Biochemist: Our target is the small subunit of a bacterial assimilatory nitrite reductase: MEALENAVSDLNVTPVWKRLCLMEEIPRLGSRVVKSSAGDLAVFRTADDEVFAVHDKCPHKGGPLSQGIVHGRSVTCPLHSWKIDLTTGQAQAPDVGCTKPFRVKVEDGLVWLALG

The starting design is a 71-residue minibinder: QNILRGQNLRAFAMYSAGILKEKAKNKNFKGDEEMYQALLRLLEPDMREVLELMTPEEREEIFRIVEEKLQ

Backbone model:
């Protein structure tokens, strides 16, 4: 198991965790925009202090998701009200499309982001 | 104090105005309380929760924007 896991690790991209900010610096029911090599990312904080990151671009017409409405574990785009599931980046049916999700974690009040 | 950012607050207000325009039978609200009750009735559960979590100051700003958009 351990040897196989090491071999699979060599074949898979290992994320590079970057320190972003304190969680308290992200407004609850809001977001922070992070500029990156992958484009602008929206990093959201829910009412329950979960943190999620997606590309800051609605799959519909590119609306800035960071300016949308955070509710539950979703964000509703400010332009045409597409609801995007923050855990997957998928638009809620009947809408079809996705925005790329990025791995994020909170450790000791610090938010870390993985590109790739 | 956790206050929704202005852009997110404005997005909620625009969404709420759209819901009232589409679904409210009477759009001439006689005050903030009547508008609040209409939104509680018409918003889906996740959005209703956002409204209920707002501070009184945030709700006042929401209602001001909604009233402006309903004109």
């Amino acid at each position: 198991m351990e040897a196989l896991e090491n071999a699979v690790s060599d074949l898979n991209v290992t994320p590079v965790w970057k320190r972003l900010c304190l969680m308290e610096e992200i407004p609850r029911l809001g977001s922070r925009v992070v500029k990156s090599s992958a484009g602008d990312l929206a990093v959201f904080r829910t009412a329950d202090d979960e943190v999620f990151a997606v590309h800051d671009k609605c799959p519909h017409k590119g609306g800035p998701l960071s300016q949308g409405i955070v509710h539950g574990r979703s964000v509703t785009c400010p332009l045409h009200s597409w609801k995007i599931d923050l855990t997957t980046g998928q638009a809620q049916a009947p809408d079809v499309g996705c925005t790329k999700p990025f791995r994020v974690k909170v450790e000791d009040g610090l938010v870390w982001l993985a590109l790739g | 104090q956790n206050i929704l950012r202005g852009q997110n607050l404005r997005a909620f207000a625009m969404y709420s105005a759209g819901i009232l325009k589409e679904k409210a039978k009477n759009k001439n609200f006689k005050g903030d309380e009547e508008m609040y009750q209409a939104l509680l009735r018409l918003l889906e559960p996740d959005m209703r929760e956002v409204l209920e979590l707002m501070t009184p100051e945030e709700r006042e700003e929401i209602f001001r924007i909604v009233e402006e958009k309903l004109q």

How does it sit?

Structural biologist: On the binder's first helix, Ala11, Phe12 and Tyr15 cover the target's Gly68, Ile69 and Ser81. On its third, Met47 lies against target Ile69, His71 and Thr76, Asp46 forms a salt bridge with target Lys83, and Val50 and Leu53 reach target Leu29. All structures and binding effects here are computed, and only experiments could confirm them.

Biochemist: Do alanine 11 to glycine and phenylalanine 12 to threonine push affinity up or down?

Structural biologist: Far down, in the prediction. Binder Ala11 rested on target Gly68, and Phe12 on target Ile69, but the mutant cannot be placed reliably. A floppier helix or the missing ring could be responsible. The starting design stays.

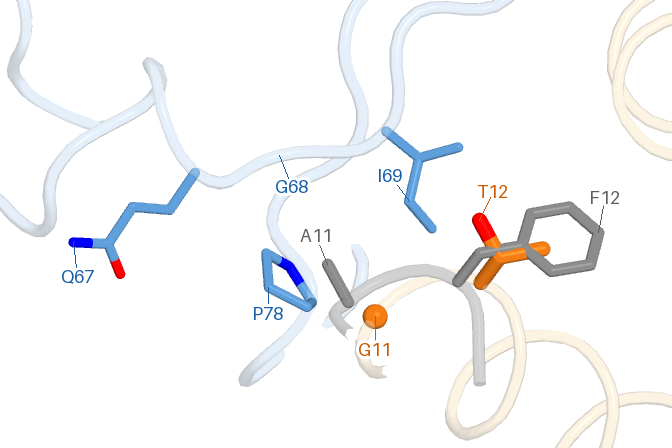
Alanine 11 to glycine and phenylalanine 12 to threonine, with old side chains gray, new ones orange, and target Gln67, Gly68, Ile69 and Pro78 blue. Here and below, any dashes link polar atoms that lie close in one sampled model; some don't hold up in repeat predictions, and the text doesn't count them.

Biochemist: Does aspartate 46 to alanine, with leucine 53 to glutamate, weaken the interaction?

Structural biologist: Yes, predicted binding is far weaker, with no dependable pose. Binder Asp46 met target His71 and Lys83, while Leu53 covered target Leu29. Removing the former contacts or charging the latter might each hurt.

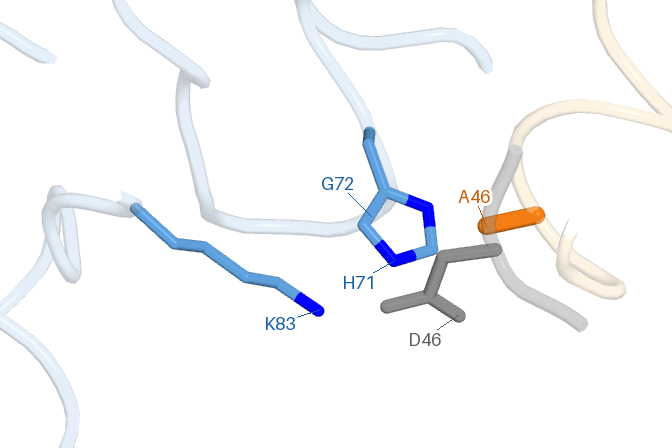
Aspartate 46 to alanine, beside target His71, Gly72 and Lys83.

Biochemist: Is binding enhanced by leucine 4 to glycine plus glutamine 7 to alanine?

Structural biologist: Yes, predicted binding improves, making this the best design so far. Binder Leu4 lay against target Leu29, and Gln7 against target Gln67. Now Gly4 has no lasting partner, Ala7 grazes target Arg28 and Leu29, and binder Asn8 loses its hydrogen bonds to the backbone of target Ser66 and Gly68. These losses don't explain the gain, but both mutations carry forward.

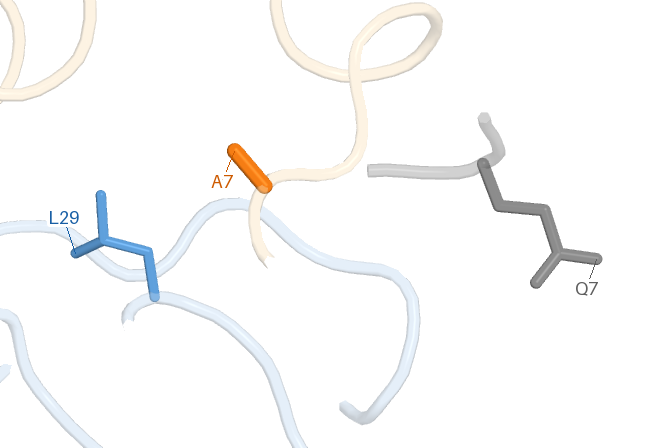
Glutamine 7 to alanine near target Leu29, with the old binder overlaid on the new pose.

Biochemist: On that background, how do isoleucine 3 to valine and alanine 11 to leucine change affinity?

Structural biologist: They are predicted to lower it sharply. Binder position 3, previously free, now hydrogen-bonds to target Ser31 through its backbone, and position 11 spreads from target Ile69 onto Gly68 and Pro78. The binder shifts, so perhaps leucine is too bulky there, though the mutations aren't separated.

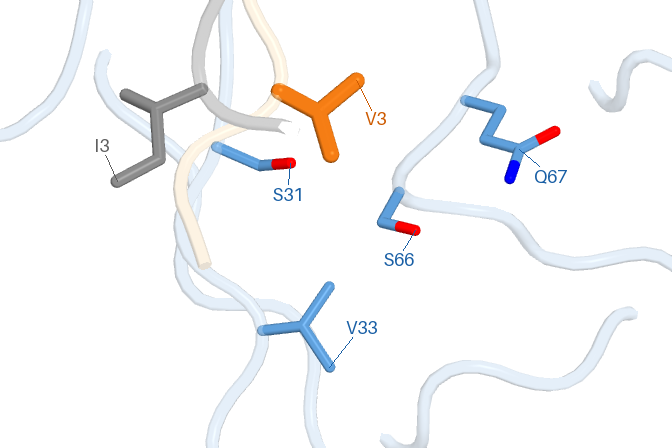
Isoleucine 3 to valine near target Ser31, Val33, Ser66 and Gln67, with the old binder overlaid on the new pose.

Biochemist: Would you expect glycine 6 to proline to move affinity up or down?

Structural biologist: Down, by the calculation. Binder Gly6 skimmed target Pro27 through Gly30; proline loses that touch and the binder moves. Lacking a backbone amide hydrogen, proline may disturb the first helix.

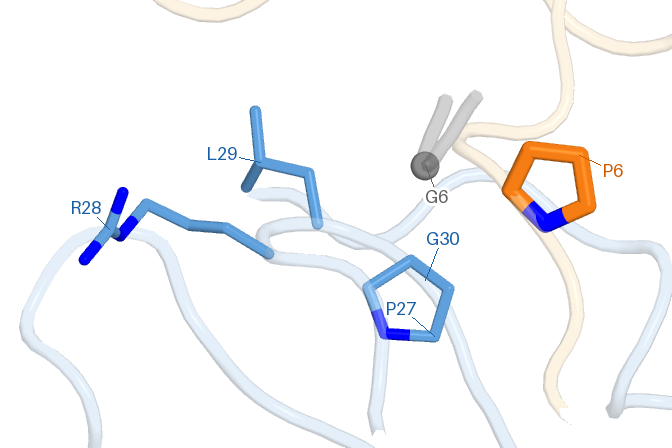
Glycine 6 to proline, beside target Pro27 through Gly30.

Biochemist: Do isoleucine 3 to leucine and arginine 5 to valine weaken binding?

Structural biologist: Yes, modelled binding weakens. Binder Ile3 was free and Arg5 brushed target Pro27. In a shifted pose, both replacements lightly touch the region around target Arg32 and Val33, which offers no clear explanation.

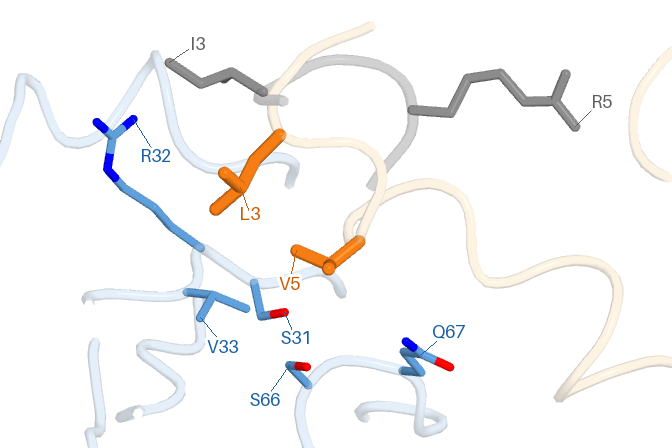
Arginine 5 to valine and isoleucine 3 to leucine near target Ser31, Arg32 and Val33, with the old binder overlaid on the new pose.

Biochemist: Does asparagine 28 to glutamine enhance binding?

Structural biologist: No, predicted binding is essentially unaltered. This binder loop position has no persistent target contact with either side chain, and the mutation isn't kept.

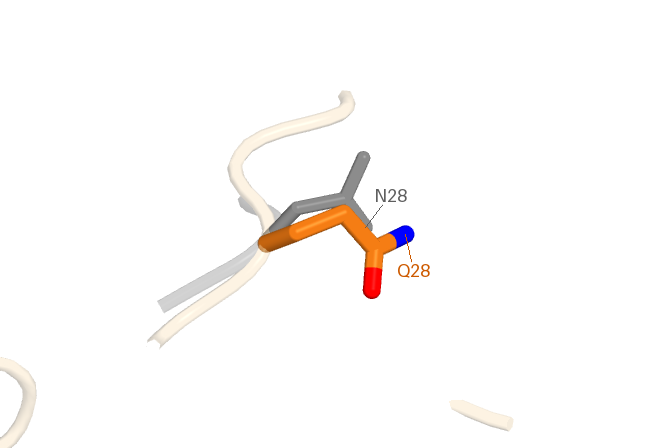
Asparagine 28 to glutamine, with no target residue close enough to draw.

Biochemist: What do arginine 5 to tryptophan and aspartate 46 to glutamine do to affinity?

Structural biologist: They lower the computed affinity. Binder Trp5 grazes target Pro27, as arginine did. In the best design so far, Asp46 hydrogen-bonds to target His71 and touches Gly72; glutamine merely leans on His71, and the pose shifts. The lost bond may matter, but so may the tryptophan.

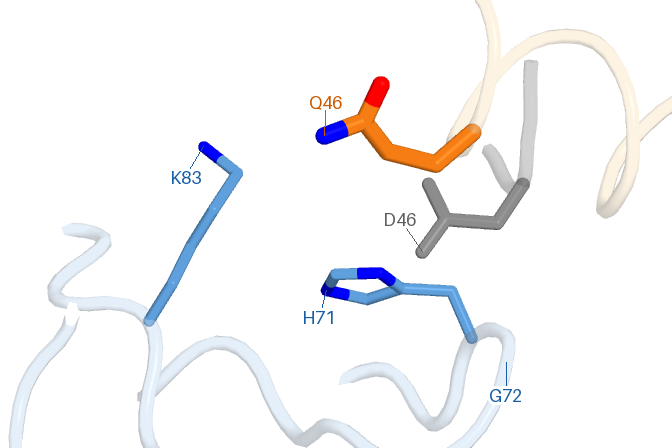
Aspartate 46 to glutamine, beside target His71, Gly72 and Lys83.

Biochemist: Which way does glycine 6 to phenylalanine push affinity?

Structural biologist: Neither way, the prediction suggests, so glycine stays. Its light contacts with target Pro27 through Gly30 vanish, but the binder resettles with Arg5 hydrogen-bonded to the backbone of target Leu29. Losing those light contacts therefore seems insufficient to explain proline's penalty.

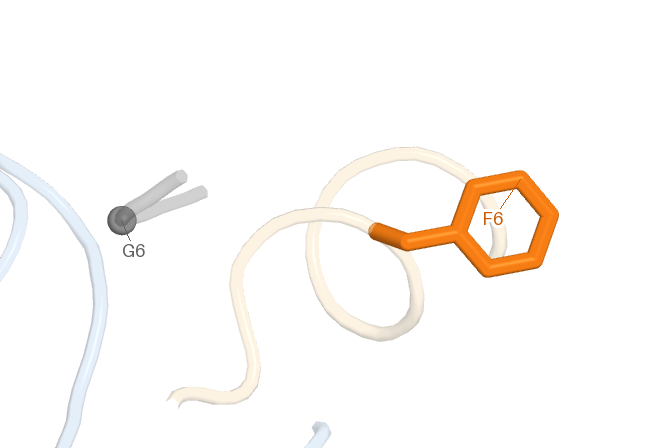
Glycine 6 to phenylalanine, with the old binder overlaid on the new pose and no target residue close enough to draw.

Biochemist: Do glutamate 44 to aspartate and methionine 47 to isoleucine weaken the interaction?

Structural biologist: Yes, greatly, in the model. Binder Met47 spanned target Ile69, His71 and Thr76, whereas isoleucine reaches only His71. Binder Asp44 turns a glancing contact with target Lys83 into a salt bridge, which apparently cannot make up for losing methionine's long, flexible reach.

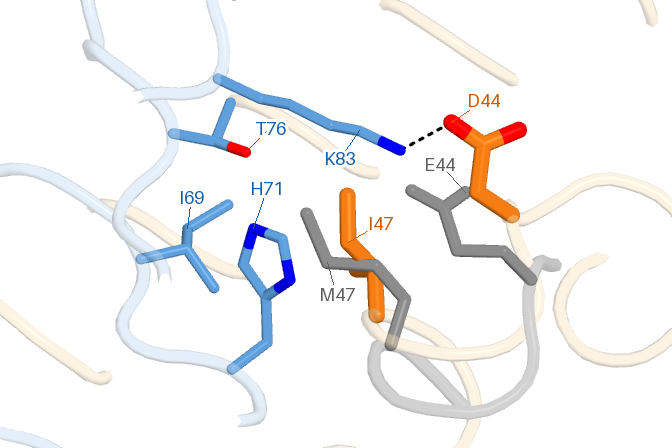
Methionine 47 to isoleucine and glutamate 44 to aspartate, beside target Ile69, His71, Thr76 and Lys83.

Biochemist: Is binding enhanced in the glutamate 44 to serine mutant?

Structural biologist: No, it is predicted to diminish. Binder Glu44 brushed target His71 and Lys83; serine holds neither, and binder Asp46 loses its hydrogen bond to His71. An acidic side chain may suit the nearby positive lysine.

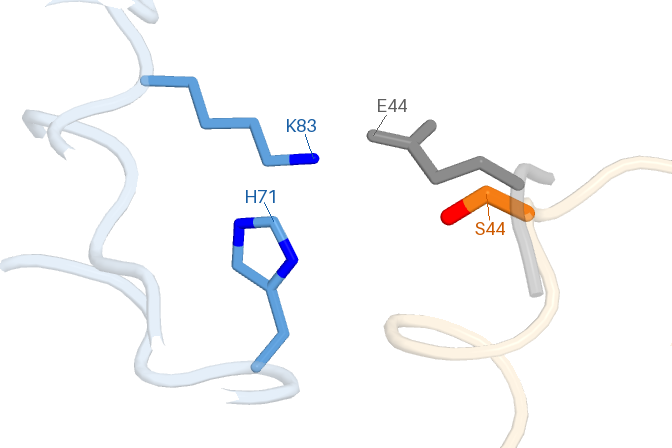
Glutamate 44 to serine, beside target His71 and Lys83.

Biochemist: How do arginine 5 to lysine and alanine 11 to glutamine change affinity?

Structural biologist: Expected affinity drops steeply. Binder position 5 loses its faint touch on target Pro27, and position 11 trades target Ile69 for Pro78. As with leucine, this hints at limited room around Ala11, though neither replacement comes alone.

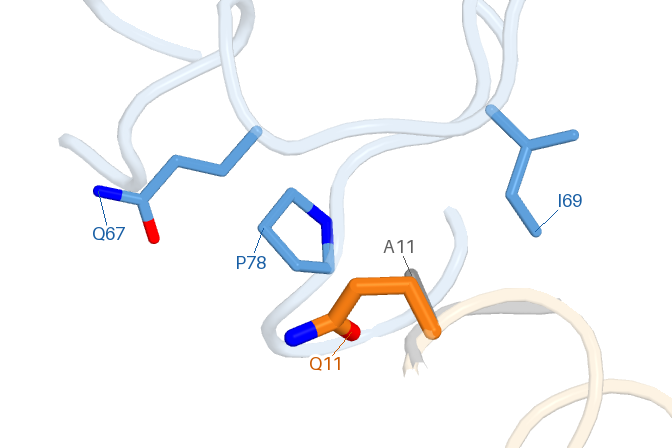
Alanine 11 to glutamine, beside target Gln67, Ile69 and Pro78.

Biochemist: What's your view of tyrosine 15 to glutamine, up or down?

Structural biologist: Neither, as modelled. Binder Tyr15 covered target Ile69, Thr76 and Ser81; glutamine retains only Ile69. The binder shifts and its Arg5 gains hydrogen bonds to the backbone of target Arg28 and Leu29, possibly compensating. Tyrosine stays.

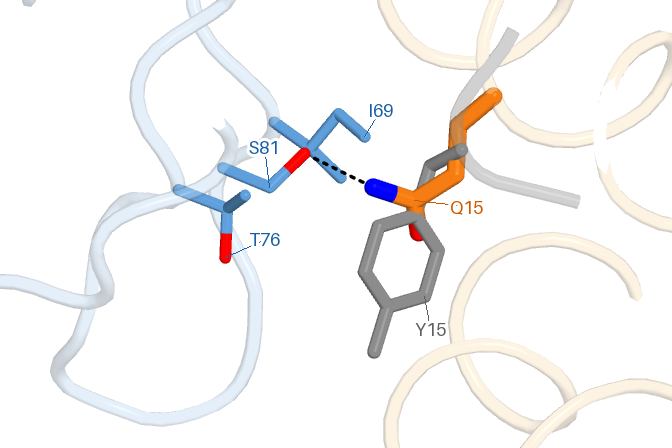
Tyrosine 15 to glutamine, beside target Ile69, Thr76 and Ser81.

Biochemist: Does glutamate 44 to aspartate, paired with methionine 47 to glutamate, weaken binding?

Structural biologist: Yes, predicted binding is much weaker. Binder position 44 leaves target His71 and Lys83, and position 47 gives up target Ile69, His71 and Thr76. A carboxylate is costly to bury, so it probably fits methionine's seat poorly.

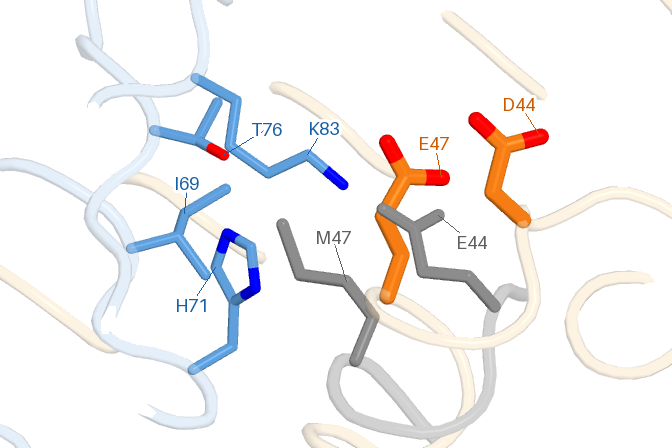
Methionine 47 to glutamate and glutamate 44 to aspartate, beside target Ile69, His71, Thr76 and Lys83.

Biochemist: Is binding enhanced by aspartate 46 to asparagine with methionine 47 to valine?

Structural biologist: No, computed binding is greatly diminished, and no trustworthy pose emerges. The original pair gripped target His71 and its neighbours. Valine may be too short to replace methionine, though asparagine could contribute.

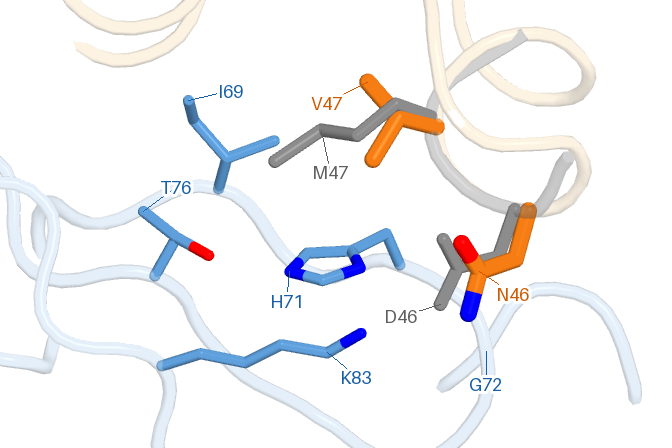
Aspartate 46 to asparagine and methionine 47 to valine, overlaid on the earlier pose near target Ile69, His71, Gly72 and Thr76.

Biochemist: How does aspartate 46 to serine change affinity?

Structural biologist: It raises predicted affinity and becomes the best design so far. Binder Ser46 preserves the hydrogen bond and packing with target His71, while dropping the contact with target Gly72. Perhaps a small, neutral hydroxyl makes that bond at less cost in shed water.

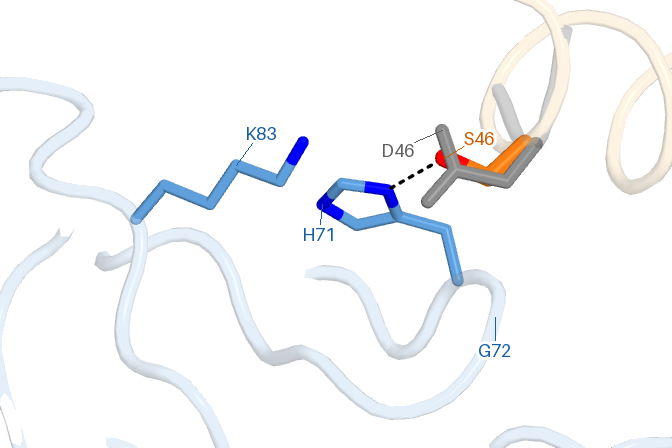
Aspartate 46 to serine, beside target His71, Gly72 and Lys83.

Biochemist: With that serine in place, does proline 56 to lysine send affinity up or down?

Structural biologist: Neither direction, by the prediction. Position 56, on the binder's fourth helix, stays clear of lasting contact either way, and proline remains.

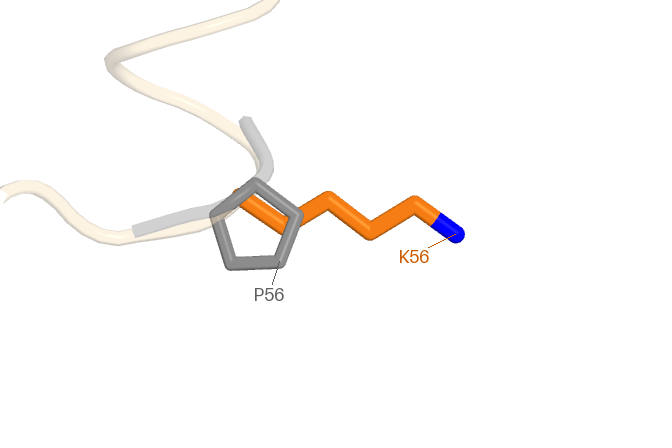
Proline 56 to lysine, with no target residue close enough to draw.

Biochemist: Does arginine 5 to isoleucine weaken the interaction?

Structural biologist: No, the modelled interaction is essentially unaffected. Binder Arg5 only skims target Arg28 and Leu29, and isoleucine does likewise, adding Pro27. Arginine stays.

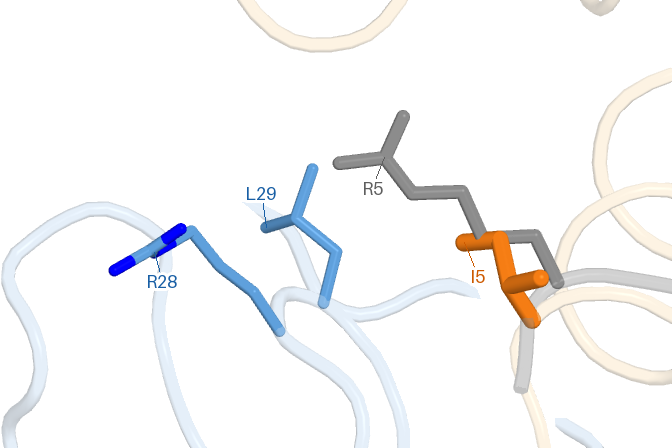
Arginine 5 to isoleucine, beside target Arg28 and Leu29.

Biochemist: Is binding enhanced by asparagine 8 to serine?

Structural biologist: No, predicted binding is about the same. Binder Asn8 lightly touched target Leu29, Gly30 and Ser66 through Gly68. Serine hydrogen-bonds to that Gly68 backbone without evident benefit, and isn't adopted.

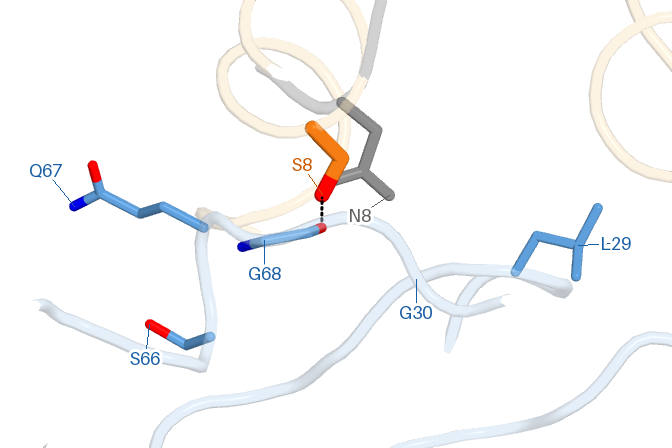
Asparagine 8 to serine, beside target Leu29, Gly30 and Ser66 through Gly68.

Biochemist: Which design is best overall?

Structural biologist: The one combining leucine 4 to glycine, glutamine 7 to alanine and aspartate 46 to serine. Its interface is confidently modelled, and it is predicted to bind far better than the start: QNIGRGANLRAFAMYSAGILKEKAKNKNFKGDEEMYQALLRLLEPSMREVLELMTPEEREEIFRIVEEKLQ

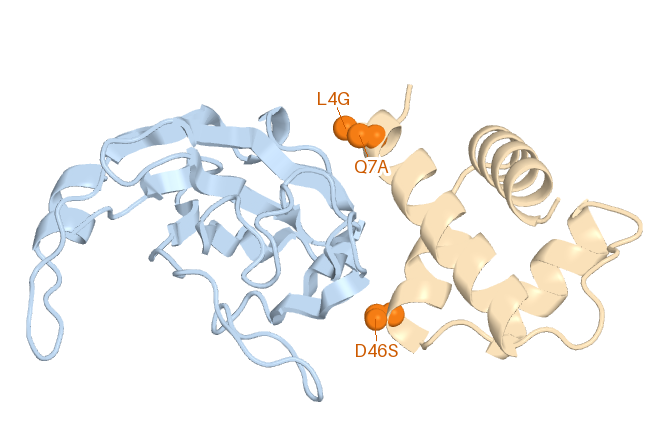
The final complex, with the target pale blue, the binder pale orange and side chains that differ from the start as orange spheres.

Biochemist: So what does this target want from a binder?

Structural biologist: The predictions favor nonpolar cover over its strands: binder Phe12 on target Ile69, Val50 on target Leu29 and His71, and a long, flexible Met47 across target Ile69, His71 and Thr76. Binder Tyr15 joins in, although glutamine is tolerated there. Alongside, they favor a small hydrogen-bonding Ser46 for target His71 and an acidic Glu44, which ends up salt-bridged to target Lys83. Near the binder's amino terminus, they prefer the small Gly4 and Ala7, taken together.

They disfavor proline at binder position 6 and serine at 44. On the less certain evidence of paired mutations, they also argue against enlarging Ala11, removing the ring of Phe12, charging Leu53, or replacing Met47 with a branched or acidic side chain.